The target is the enamine deaminase RidA (YjgF/YER057c/UK114 family) from Kribbella.

Target sequence: MTIERSNPEGLHATPGYHHVTRVQADTLVYLAGQCPLQPSGELAPGGLEGQTAQVITNILTALESAGATPDQVVRTVIYVASSDRSDLSAVWDQVNASPIAAAFTTASTLLGVAQLGFPGQLVEIDVTAAL

Starting binder sequence: SDEIEDLFRRLEEALDRNPDADEEIKRKARIFIRTYEIFEASGQGALFARYFSRLLRERVEELIRELQ

In silico complex, binder last:
Amino acid sequence: MTIERSNPEGLHATPGYHHVTRVQADTLVYLAGQCPLQPSGELAPGGLEGQTAQVITNILTALESAGATPDQVVRTVIYVASSDRSDLSAVWDQVNASPIAAAFTTASTLLGVAQLGFPGQLVEIDVTAAL
Amino acid sequence: SDEIEDLFRRLEEALDRNPDADEEIKRKARIFIRTYEIFEASGQGALFARYFSRLLRERVEELIRELQ
């Protein structure tokens, strides 16, 4: 298994992710979009910050169940239900300050969206890993 | 662990002692400290420690240096 992350000349500097992730692996692990729900099904408290912490925890749980680690993540998409760009930056910085920081060195996308699927949901993260 | 707790204590001290440091560096330091605090307060300190990577350590150490 090889995972190669690169930033070719001719593309802009990034805040930590790589433009290109090239993968040769036996197994792909797709997580469902991870939502800020606690195991009980209740939305995590603490607004965007608390919800992001819960999503990080849920990603770790799901990765562990599949035998994957954050450094084996090959693709992420972050969705933030906000029209305020500073919320996007805060989520990006929070995931990069967290136990899953290695996952965001890969090919990554960060988006503001109008709504997410659960009532009160402010953040959701898609993760794909390779084994 | 005691090592991780000590590291974040040092980051908080560097932040507190350097109010005139670069605003973006201070903003990032606050996010790192708060993220650690959220995991500790929710009883997930062991999870944080289990996945505490060399990358995360290096980022915290760099923030400490940049604040000073």

All structures here were generated computationally, and the effects on binding were predicted from them rather than measured.

## Candidate 1: positions 31 and 35

The binder mutations I31→V and T35→V, both in helix 2, were predicted to stabilize the complex. The smaller V31 kept isoleucine's contact with target D93 but no longer reached Q94. V35 picked up Q94 while still lying against target A97 and S98, although binder L56 lost touch with S98. Exchanging threonine's hydroxyl for a methyl may suit a position used for packing, but neither mutation was tested alone. Both entered the working design.

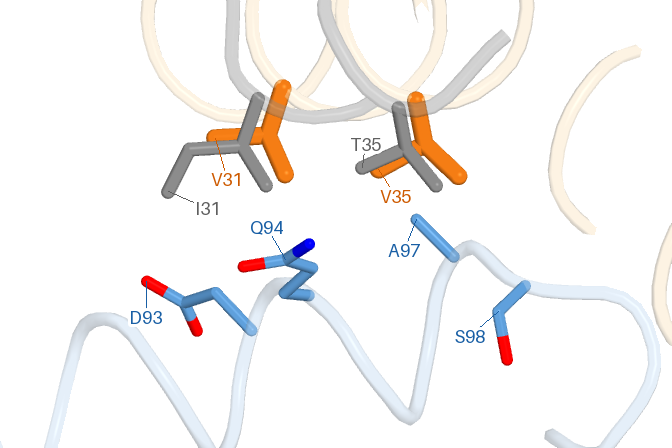
I31→V and T35→V, with old side chains in gray, new ones in orange, and target D93, Q94, A97 and S98 in blue. Throughout, dashed lines are the polar contacts of just the one model drawn; the text follows the consensus of the predictions, so the two can differ.

## Candidate 2: positions 34, 47 and 56

With R34→K, L47→V and L56→F, the binder was predicted to bind far more weakly. Lysine preserved the charge at 34 but not the salt bridge to target E49, and the shorter V47 hardly reached target L60. F56 added target S98 to leucine's contact with A97. The loosened hold on E49 and L60 could explain the loss, and the mutations were dropped.

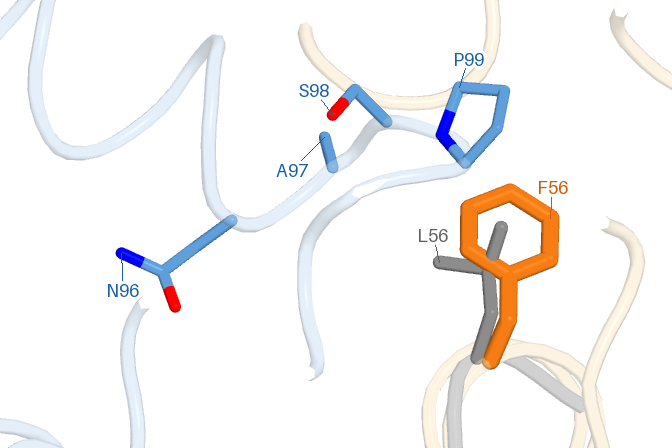
L56→F beside target N96, A97, S98 and P99.

## Candidate 3: position 47

The single mutation L47→R, in helix 3, was expected to enhance affinity. Leucine had simply rested against target L60. Arginine kept that contact while adding a hydrogen bond to target T61 and a salt bridge to E64, against which binder Y51 now also settled. Arginine probably fits because its hydrocarbon stem can cover a nonpolar residue while its charged tip reaches polar neighbors. R47 was carried forward.

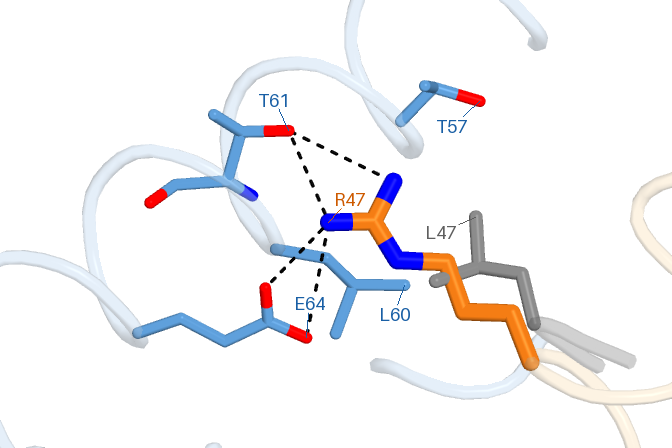
L47→R with target T57, L60, T61 and E64.

## Candidate 4: positions 8, 15 and 28

Combining F8→Y and L15→I in helix 1 with K28→L in helix 2 gave a binder predicted to bind more tightly. Neither helix 1 position engaged the target consistently, before or after. L28 lay against target D93, where lysine had made no lasting contact, and binder R50 regained a salt bridge to target E64 seen in the starting design. L28 offers the most direct explanation, though indirect effects from helix 1 remain possible. All three mutations joined the working design.

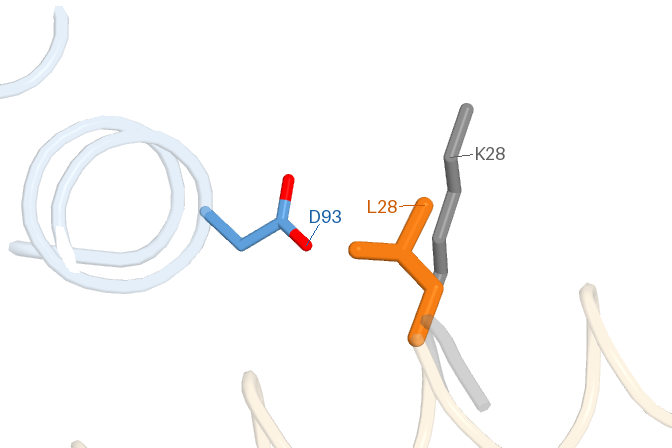
K28→L next to target D93.

## Candidate 5: positions 31, 48 and 56

V31→Y, F48→W and L56→E were predicted to destabilize the complex greatly. The original residues had touched target D93, P99 and A97, respectively, but this candidate could not be placed reliably on the target, so no new contacts explain the result. Bulkier rings, or a charge facing the nonpolar A97, are plausible causes. The working design stood.

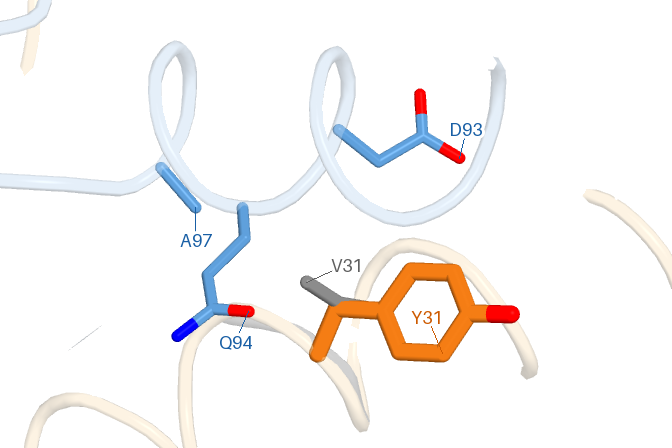
V31→Y, overlaid on the earlier design's pose, with target D93, Q94 and A97.

## Candidate 6: positions 31 and 56

Pairing V31→F with L56→W was expected to reduce affinity sharply. F31 spread beyond target D93 to A90 and Q94, while W56 traded target A97 for S98 and P99. Binder F39 gained target L60, but binder V35, I38 and L55 lost target Q94, E49 and A101, respectively. The large rings may have made their own contacts at their neighbors' expense. Neither was kept.

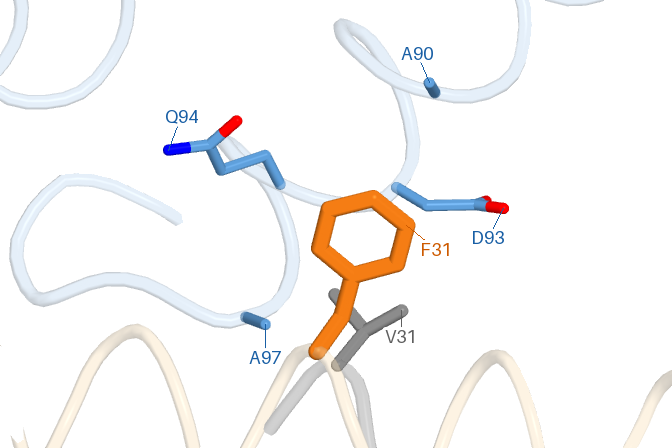
V31→F among target A90, D93, Q94 and A97.

## Candidate 7: positions 48 and 59

A binder carrying F48→W and R59→T was predicted to bind more weakly. W48 stayed on target P99 and added S98, but T59, in helix 4, lost arginine's hydrogen bonds to target N96 and its backbone. Binder F32 gained a contact with N96, and binder L55 parted from target A101. Threonine is probably too short to stand in for arginine, although W48 may share the blame. Both were discarded.

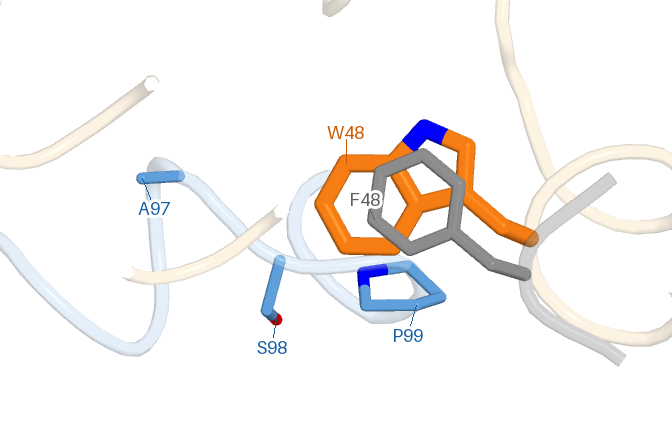
F48→W alongside target A97, S98 and P99.

## Candidate 8: positions 27 and 44

R27→N and Q44→S were predicted to destabilize the complex severely. R27 had formed a salt bridge with target D93, and Q44 a hydrogen bond with target T57. The binder now sat differently, with N27 hydrogen-bonded to target E49 and S44 to target E64. This shift suggests that the longer polar side chains had helped set the binder's orientation. The working design retained them.

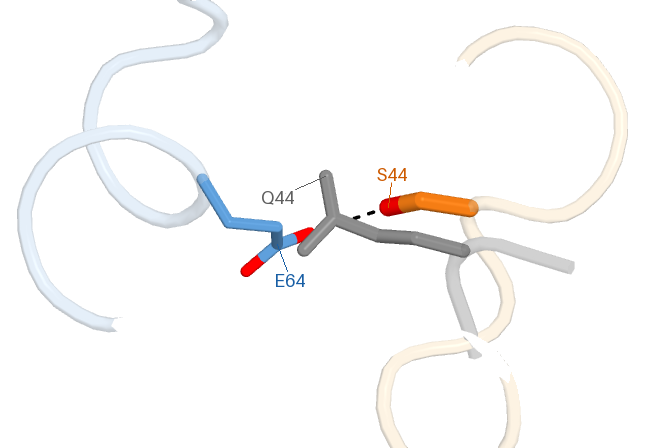
Q44→S near target E64, with the old binder overlaid on the new pose.

## Candidate 9: position 35

V35→M was expected to leave affinity about the same. Methionine kept valine's contacts with target Q94, A97 and S98 and extended to I56, while binder F39 gained target L60. The site apparently has room for a longer, flexible side chain, but the extra contacts brought no clear predicted benefit. V35 stayed.

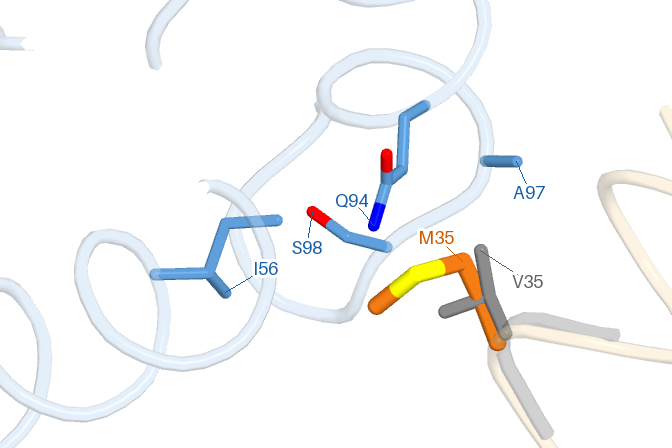
V35→M with target I56, Q94, A97 and S98.

## Candidate 10: positions 27 and 59

Introducing R27→H and R59→W was expected to reduce affinity. Histidine, shorter and mostly uncharged, only grazed target D93 where arginine had formed a salt bridge. Tryptophan lost the hydrogen bonds to target N96 and found no stable partner. Either loss could account for the result, echoing candidates 7 and 8, and both arginines remained in the working design.

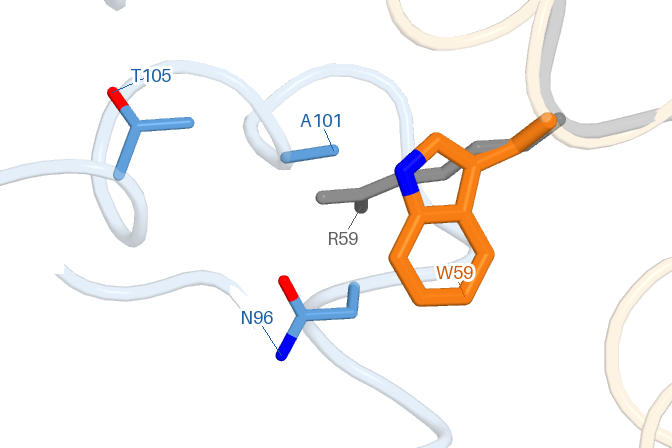
R59→W near target N96, A101 and T105.

## Candidate 11: position 47

With R47→N alone, the binder was predicted to bind more weakly. Asparagine scarcely met target L60 and reproduced neither the hydrogen bond to T61 nor the salt bridge to E64. Binder Y51 also let go of E64, and binder L55 of target A101. Together with candidate 3, this suggests that polarity is not enough here, and that arginine's reach and charge matter. R47 was retained.

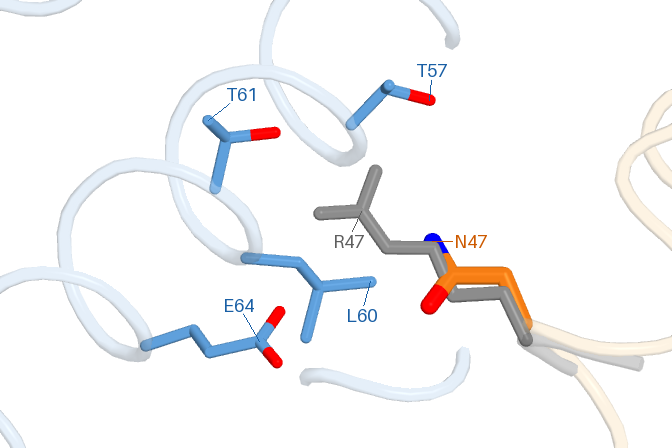
R47→N beside target T57, L60, T61 and E64.

## Candidate 12: positions 32, 38 and 55

F32→Y, I38→V and L55→V were predicted to leave the complex about as stable as before. Y32 stayed against target A97 and added packing with N96 and a hydrogen bond to its backbone. V38 drew back from target E49 and A53, while V55 kept target A102 and exchanged A101 for T105. Gains and losses may have cancelled, or each may have mattered little. None was adopted.

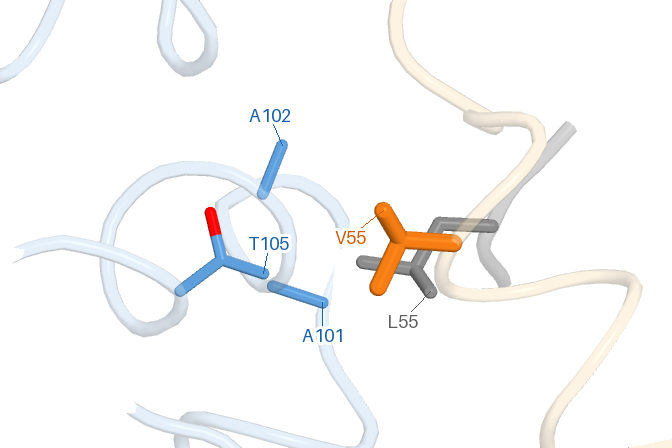
L55→V with target A101, A102 and T105.

## Candidate 13: positions 39, 44 and 56

After F39→V, Q44→T and L56→T, the binder was predicted to bind much more weakly. V39 lost the ring's contacts with target I56 and P99, T44 no longer hydrogen-bonded to target T57, and T56 only skimmed the surface around target A97. Binder R47 also slipped off target L60, and binder Y51 off P99. Shortening these side chains together probably left the nonpolar center poorly filled. The candidate was set aside.

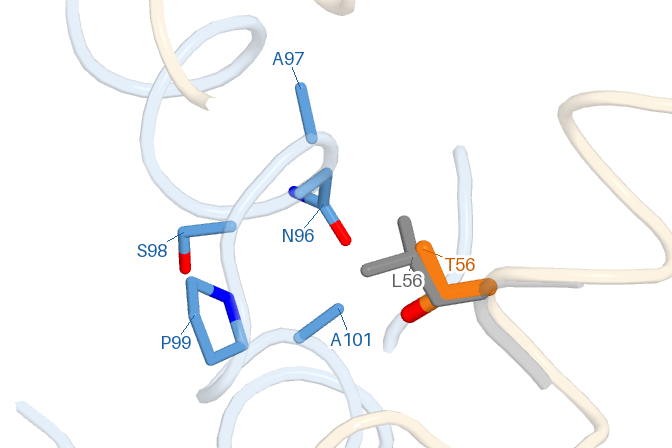
L56→T near target N96, A97, S98, P99 and A101.

## Candidate 14: positions 38 and 55

Little change in affinity was expected from I38→Y and L55→S. Y38 held target A53 but not E49, and S55 gave up leucine's contacts with target A101 and A102. Among other shifts, binder R59 lost a hydrogen bond to target N96, and binder E24 approached the like-charged target D93. These contacts do not explain the neutral result, though it suggests that positions 38 and 55 are forgiving. The working design was unchanged.

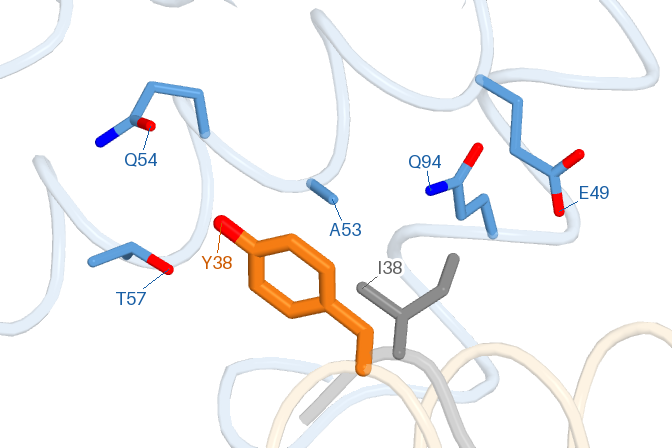
I38→Y among target E49, A53, Q54, T57 and Q94.

## Candidate 15: positions 32, 39 and 48

Together, F32→Y, F39→W and F48→V were predicted to destabilize the complex. Y32 again hydrogen-bonded to the backbone of target N96, and W39 added target T57 and L60 to I56 and P99. However, V48 nearly lost P99, binder R50 lost its salt bridge to target E64, and binder L55 left target A101 and A102. Since Y32 had appeared in a neutral candidate, crowding at 39 or the missing ring at 48 seems the likelier cause. None was carried forward.

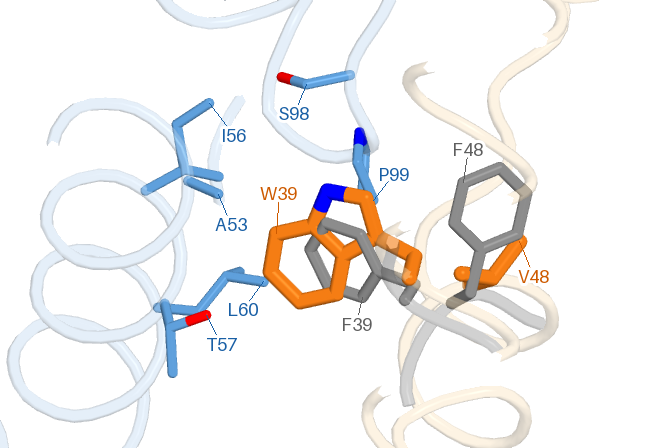
F39→W and F48→V with target A53, I56, T57, L60, S98 and P99.

## Candidate 16: positions 32 and 38

With F32→H and I38→L, the binder was predicted to bind about as tightly as the working design. H32 preserved phenylalanine's contact with target A97, L38 kept target E49 but not A53, and binder F39 gained target L60. A smaller ring and a differently branched chain apparently served about equally well, and the working design stayed as it was.

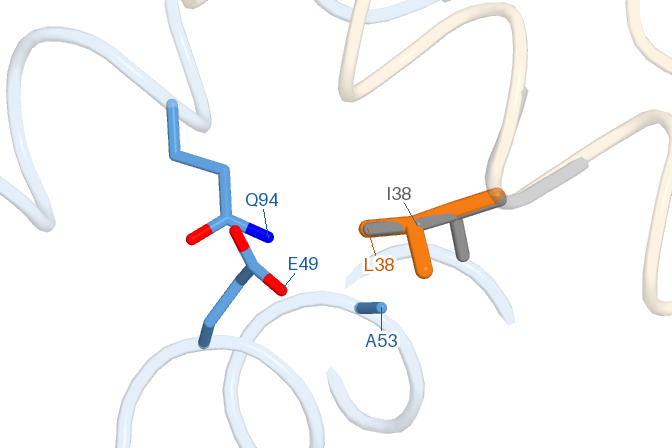
I38→L beside target E49, A53 and Q94.

## The resulting design and what the target favors

Candidate 4 was the best design overall. It carried F8→Y, L15→I, K28→L, I31→V, T35→V and L47→R, and was predicted to bind far more tightly than the starting binder, with a confidently modelled interface.

Final binder sequence: SDEIEDLYRRLEEAIDRNPDADEEIKRLARVFIRVYEIFEASGQGARFARYFSRLLRERVEELIRELQ

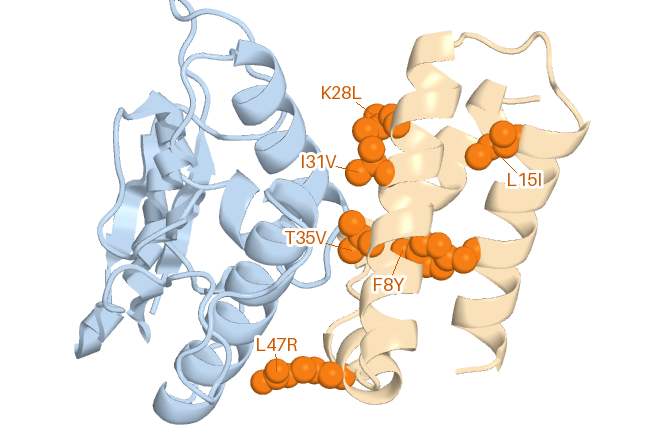
The whole final complex, with the target in pale blue, the binder in pale orange, and side chains that differ from the start as orange spheres.

The predictions favor a closely fitted nonpolar center. Binder F39, F48 and Y51 gather aromatic rings around target P99, and binder L56 covers target A97. Along target D93 to S98, the favored binder residues are aliphatic: leucine at 28, valine at 31, and valine or methionine at 35.

Around that center, the predictions favor long polar side chains. The clearest case, tested in isolation, is arginine at binder position 47, spanning target L60, T61 and E64. Binder R27, R34 and R50 pair with target D93, E49 and E64, respectively, while binder Q44 and R59 hydrogen-bond to target T57 and N96. Binder positions 32, 38 and 55 appear more permissive.

The changes to avoid in the binder are shortening the polar side chains at 27, 34, 44 or 47, replacing R59, placing an aromatic ring at 31, resizing F39 or F48, and exchanging L56 for an aromatic or polar residue. Except at position 47, these warnings come from combined mutations, so each one's share of the predicted loss remains uncertain.